# A nanobody against an HNH nuclease domain-containing protein

The target was an HNH nuclease domain-containing protein from the PVC group: MYKHVLLDFQERKCFYCHDVLRGGIDVDHFIAWSRYPTDLGHNFVLAHPRCNNAKSDYLAAEQHLHKWAERNRLRSAELAERLRDANLPHENAASIRITEWAYEQVEKAHGQVWISDAEFQHLGVRWRELLVA

The starting nanobody, numbered sequentially along its chain: QVKLEESGGGSVQAGGSLRLSCAASGHVSRNSAMGWFRQVPGKEREGVARILRAIDITWYADSVRDRFTISQDNAKNTVYLQMNSLKLEDTAIYYCTLVLFNFGPKFSLTEVWGQGTQVTVSS

In silico complex, binder last:
């Protein structure tokens, strides 16, 4: 169900690596279920199984957070309409608050965020601006 | 070592209400989540409700949404599950859970489970 809605929003490309989604497609929790259980539509993205596995339950780096936040903010009404038409649960405000919480914890721990494959970087100090803009 | 003490279970007629409580002993970080799973004998455990304590964000399984309410009392390190409009299908053993989030170079978590309390709903 989520796959159909999200394919259009992602132009049929992987959320993380941007290559075409041809074979297996995972519906991935942007904030991993292990961090907080949420099956709200705004927390889902489509990704290749290999990208999903490599990301695991790490937080995604700022470039991914930016795309996620822009989708959920700039196309909020369109996404909500499509999720509602498909009778899929969603709540954008809660998804944003959970994401802020998760990134705050990694910031406080001086932790790393996932870029791609086995590549990580430390979370920068301006990540909050990506959620507000 | 954190321990969970559950209370409030018992028997009630369909349509009735019960309130479960779960108190965590010791010093528990607000960077944690608490909630309930339930299990009908012979079936897998299923999540019922959870609250992210630091920011007071709740989650509910579809089967209990609008009938159950999870809340917390931070001063007592206690969470409550108010169960209204109970159905026969709600009969199960309810387990309180605590999730401690361990942020560092690699994220991990620690789960603590209560002993479980029986909730029985009769017609």

All structures and binding effects here are computed estimates that only experiments could confirm.

## Step 1: L52G

The L52G variant was predicted to be a weaker binder than the starting nanobody, which remained the reference. The mutation removed a leucine side chain from CDR2. Neither sequence could be placed reliably on the target, so no contact explained the difference.

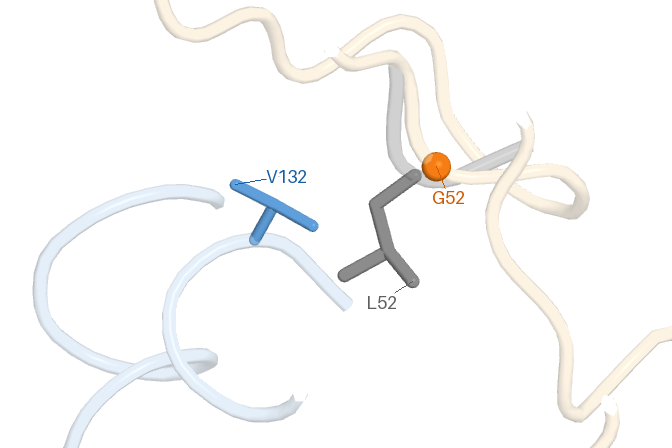
L52G near target Val132, with the old binder laid onto the new pose, the old side chain in gray, the new one in orange and target residues in blue. Here and below, any dashes link polar atoms that lie close in one sampled model; the description keeps to bonds found in a majority of the models.

## Step 2: R50F

With R50F, predicted affinity increased, and the variant became the reference. A credible complex emerged, with Phe50 of CDR2 against the target's loop residues Tyr36 and Pro37. An aromatic face probably suited these two rings better than a flexible, charged arginine.

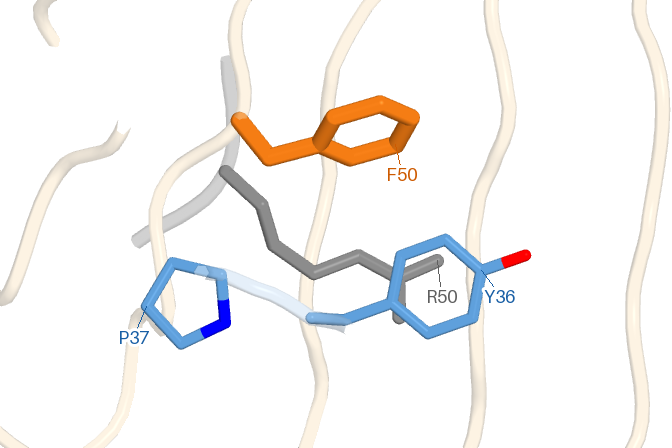
R50F beside target Tyr36 and Pro37.

## Step 3: L52D

L52D probably left the binder holding the target far less tightly, and it was dropped. Leu52 had rested against target Trp101, whereas the variant had no dependable binding mode. Burying a carboxylate among nonpolar groups may have cost too much in desolvation.

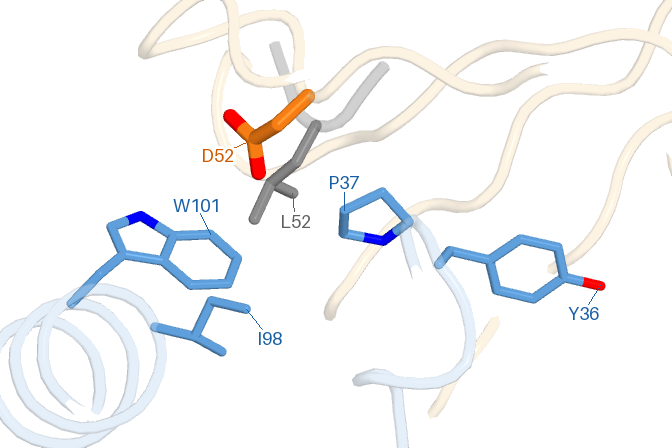
L52D laid onto the earlier pose, with target Tyr36, Pro37, Ile98 and Trp101.

## Step 4: F101Y/L109R

The F101Y/L109R variant was no different from the reference in predicted binding, and was not kept. In CDR3, Phe101 and Leu109 had both contacted target Trp33. Their replacements, Tyr101 and Arg109, instead hydrogen-bonded to the target backbone at Arg35 and Ser34, respectively.

The binder shifted, gaining backbone hydrogen bonds from residues 50 and 52 to target Tyr36, while its Phe37, Ala54 and Trp59 lost packing contacts. Gains and losses apparently cancelled.

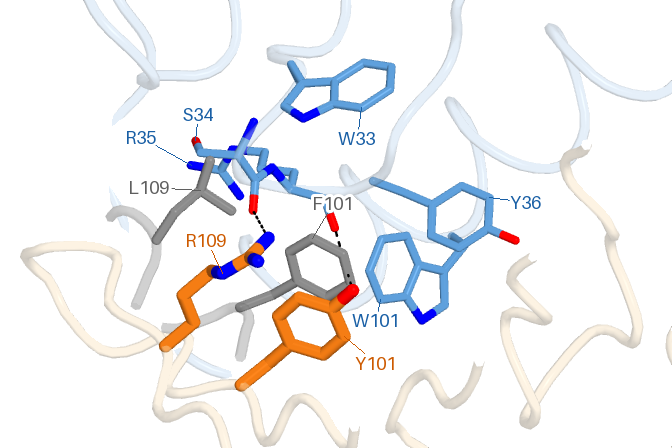
F101Y/L109R with target Trp33, Ser34, Arg35, Tyr36 and Trp101.

## Step 5: A54D/L109R

For A54D/L109R, computed affinity fell far below the reference, which stood. Binder Ala54 had lain against target Trp101, and binder Leu109 against target Trp33. Both nonpolar residues became charged, and the complex could no longer be modelled reliably. Neither mutation could be blamed individually.

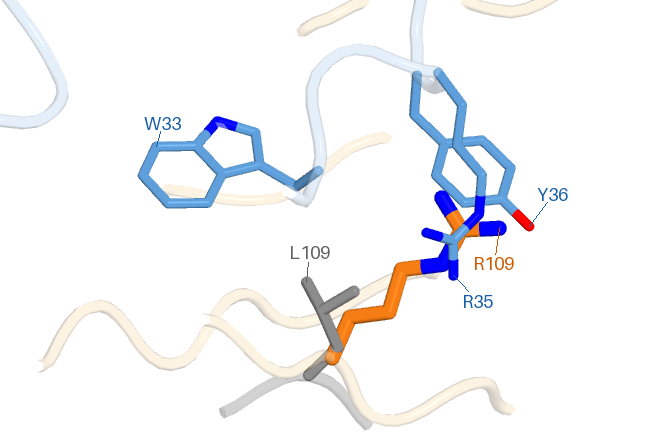
L109R laid onto the earlier pose, with target Trp33, Arg35 and Tyr36.

## Step 6: I57G

I57G was expected to loosen binding greatly and was discarded. Ile57 of CDR2 had packed against Arg97 and Ile98 on a target helix, and with glycine the binder's placement became uncertain. The branched hydrocarbon side chain had probably served as an anchor.

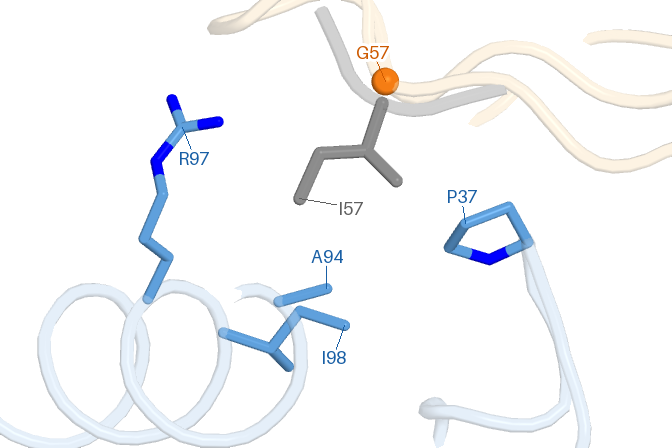
I57G laid onto the earlier pose, with target Pro37, Ala94, Arg97 and Ile98.

## Step 7: F50L/L52A/I55L

The F50L/L52A/I55L variant was a far weaker binder in the predictions and was not retained. These CDR2 positions had covered target Tyr36, Pro37, Arg97, Ile98 and Trp101, and no convincing complex remained. All three stayed nonpolar, suggesting that shape mattered as well as hydrophobicity, although their effects were not separated.

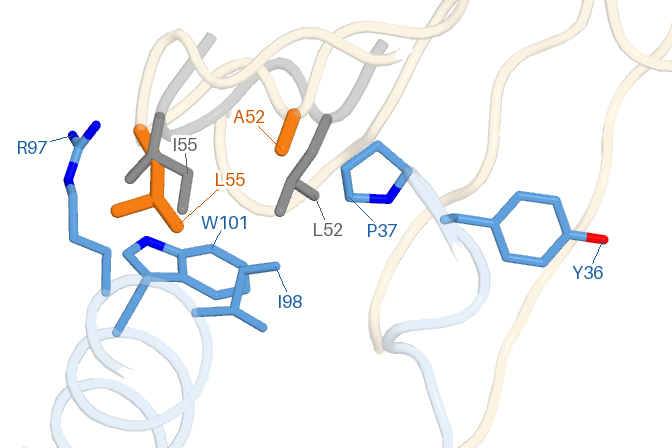
I55L and L52A with target Tyr36, Pro37, Arg97, Ile98 and Trp101.

## Step 8: A33V/L52G/L109R

With A33V/L52G/L109R, predicted affinity rose greatly, giving a new reference. In CDR1, Ala33 had only grazed target Tyr36, whereas Val33 packed against target Pro37. Binder residue 52 gave up target Trp101 and made a backbone hydrogen bond to target Tyr36. Binder Arg109 bonded to the backbone of target Ser34.

The binder settled differently: its Phe37 and Phe50 left target Tyr36, while its Ile55 and Ile57 closed around that residue, Ile57 adding a backbone hydrogen bond. Glycine may have made room for this arrangement, but L52G alone had scored worse in the starting sequence, so the gain belonged to the combination.

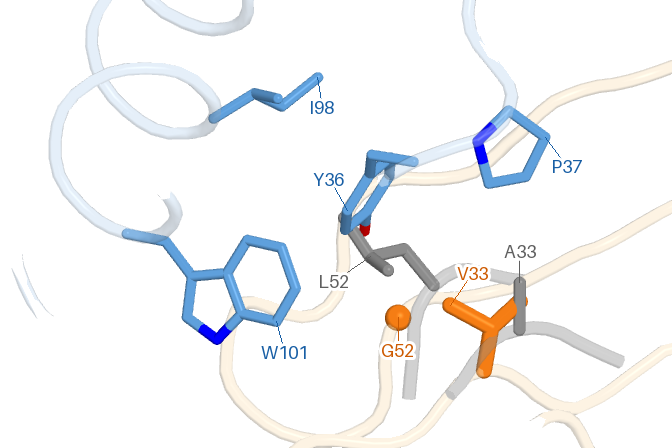
L52G and A33V with target Tyr36, Pro37, Ile98 and Trp101.

## Step 9: F101Y

F101Y probably left the binder gripping the target more tightly, and it was carried forward. Binder Tyr101 preserved phenylalanine's packing against target Arg35 and Trp101 and added a hydrogen bond to the Arg35 backbone. Because the mutation came alone, the added hydroxyl was the likely source of the gain.

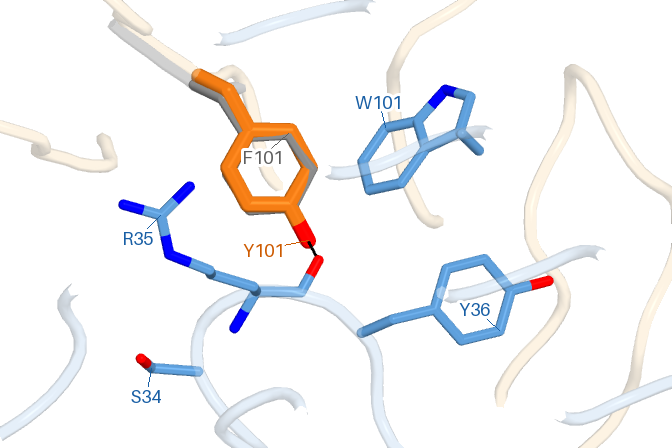
F101Y with target Ser34, Arg35, Tyr36 and Trp101.

## Step 10: Y101W

The Y101W variant was modelled as a far weaker binder than the reference, so tyrosine stayed. The new indole hydrogen-bonded to the target backbone at Ser34 instead of Arg35 and reached target Asp57. However, both it and binder Phe103 lost contact with target Trp101. The larger ring apparently disturbed the fit of CDR3.

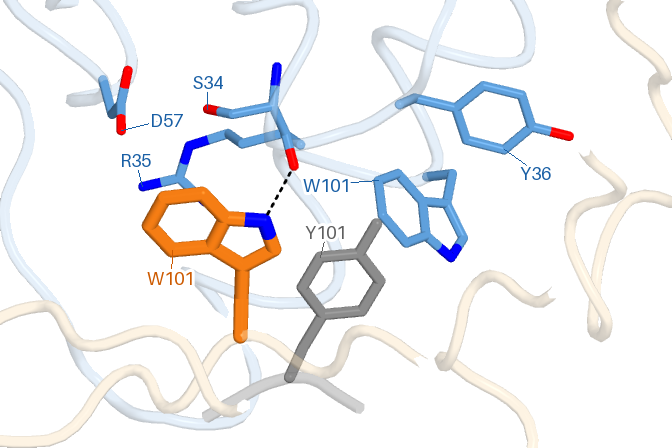
Y101W with target Ser34, Arg35, Tyr36, Asp57 and Trp101.

## Step 11: F103L/R109Y

For F103L/R109Y, computed affinity decreased sharply, and the reference was unchanged. Binder Phe103 had lain against target Trp101 and Gln105, but leucine only brushed target Gln105 and Ala109. Binder Tyr109 still touched target Ser34, without arginine's hydrogen bond to its backbone. Either loss could have contributed.

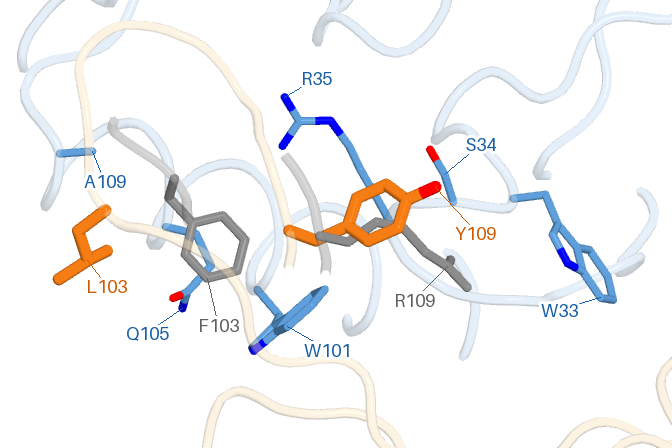
F103L/R109Y with target Trp33, Ser34, Arg35, Trp101, Gln105 and Ala109.

## Step 12: I55L/I57Y/F107R

I55L/I57Y/F107R was expected to make binding far looser and was set aside. Binder Leu55 and Tyr57 kept their packing partners, though residue 55 lost a backbone hydrogen bond to target Arg97. In CDR3, Arg107 exchanged phenylalanine's packing against target Ser34, Arg35 and Asp57 for a salt bridge to Asp57 and a hydrogen bond to target Tyr58.

Meanwhile, binder Tyr101 and Arg109 both lost their bonds to the target backbone. The new polar contacts apparently did not compensate.

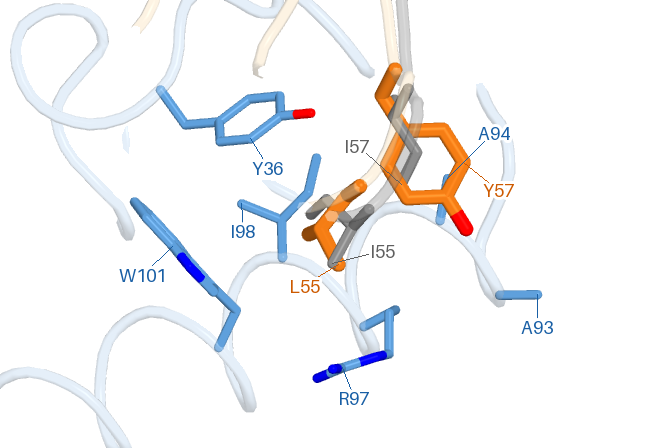
I57Y and I55L with target Tyr36, Ala94, Arg97, Ile98 and Trp101.

## Step 13: G52P/I57V/F107M

The G52P/I57V/F107M variant was predicted to bind far more weakly than the reference and was dropped. No trustworthy complex formed. Binder Gly52 and Ile57 had both made backbone hydrogen bonds to target Tyr36, an arrangement that rigid proline may have upset. Valine also shortened the side chain at 57, and methionine removed the ring at 107, leaving the cause unresolved.

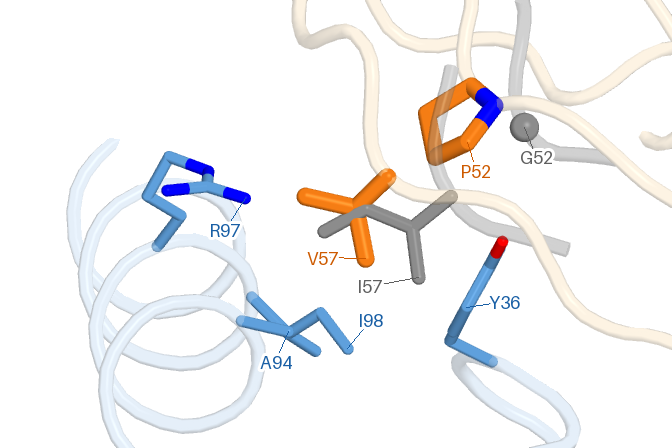
I57V and G52P with target Tyr36, Ala94, Arg97 and Ile98.

## Step 14: I57A/G104E/R109K

With I57A/G104E/R109K, modelled affinity fell steeply, and the reference stood. The binding mode again became uncertain. Alanine removed most of the binder side chain that had contacted target Tyr36, Ala94 and Ile98, echoing step 6. Yet glutamate also added charge near target Ala109, and lysine may not have reproduced arginine's bond to target Ser34.

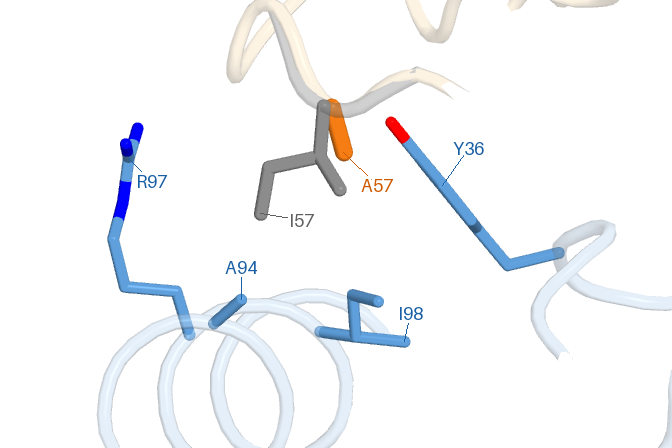
I57A laid onto the earlier pose, with target Tyr36, Ala94, Arg97 and Ile98.

## Step 15: S32N/A54D

S32N/A54D probably left the binder holding the target more tightly, and it became the reference. Residue 32 of CDR1 made no persistent target contact before or after. Binder Ala54 had scarcely reached target Trp101, but Asp54 packed against it and formed a hydrogen bond, plausibly with the indole NH.

Binder Asn31 lost its own bond to that tryptophan, and binder Tyr101 its packing there, while binder Pro105 gained a backbone bond to target Gln112. Asp54 was the likelier contributor, though it was not isolated. The contrast with step 5 suggested that its value depended on the surrounding sequence and pose.

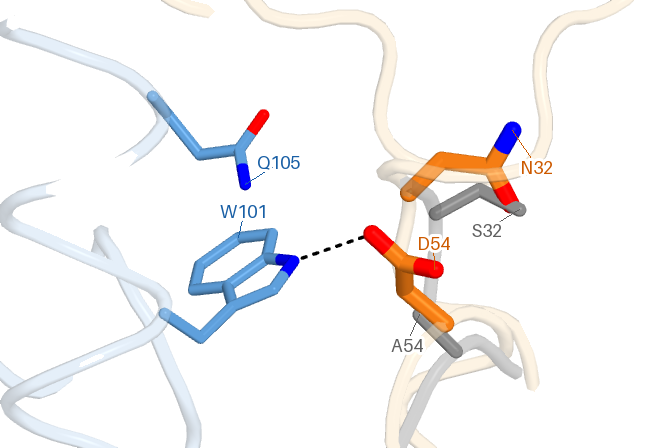
A54D and S32N with target Trp101 and Gln105.

## The resulting design

The best design carried S32N/A33V/R50F/L52G/A54D/F101Y/L109R. It had a confidently modelled interface and was predicted to bind far more strongly than the starting nanobody.

Its sequence was: QVKLEESGGGSVQAGGSLRLSCAASGHVSRNNVMGWFRQVPGKEREGVAFIGRDIDITWYADSVRDRFTISQDNAKNTVYLQMNSLKLEDTAIYYCTLVLYNFGPKFSRTEVWGQGTQVTVSS

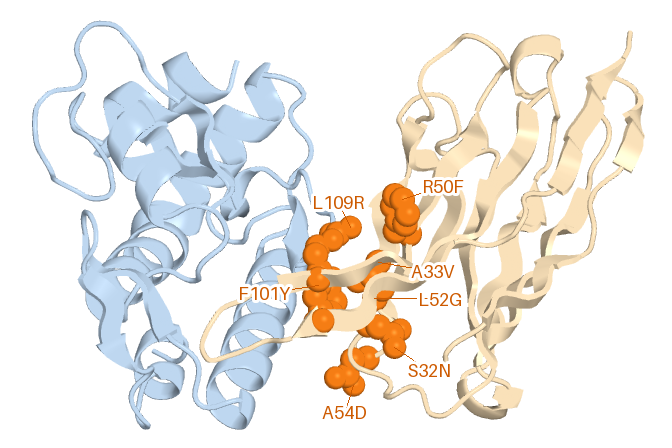
The whole final complex, with the target in pale blue, the binder in pale orange and the side chains that differ from the start as orange spheres.

## What the target wants from a binder

The predictions favored nonpolar cover for the target's Tyr36–Pro37 loop and the helix bearing Ala94, Arg97, Ile98 and Trp101. Binder Val33, Phe50 and Trp59 met the proline, while Ile55 and Ile57 bridged the tyrosine and the helix. Phe50 and Ile57 had the clearest support from single mutations. Gly52 and Asp54 were favored only in combination with other changes.

In CDR3, the predictions favored hydrogen-bond donors for the target backbone: Tyr101 for target Arg35 and Arg109 for target Ser34. Aromatic rings at binder positions 103 and 107 completed the packing.

The models disfavored aspartate at binder position 52, glycine at 57 and tryptophan at 101. Every combination that replaced binder Ile55, Ile57, Phe103 or Phe107 also fared much worse, even when it added a salt bridge.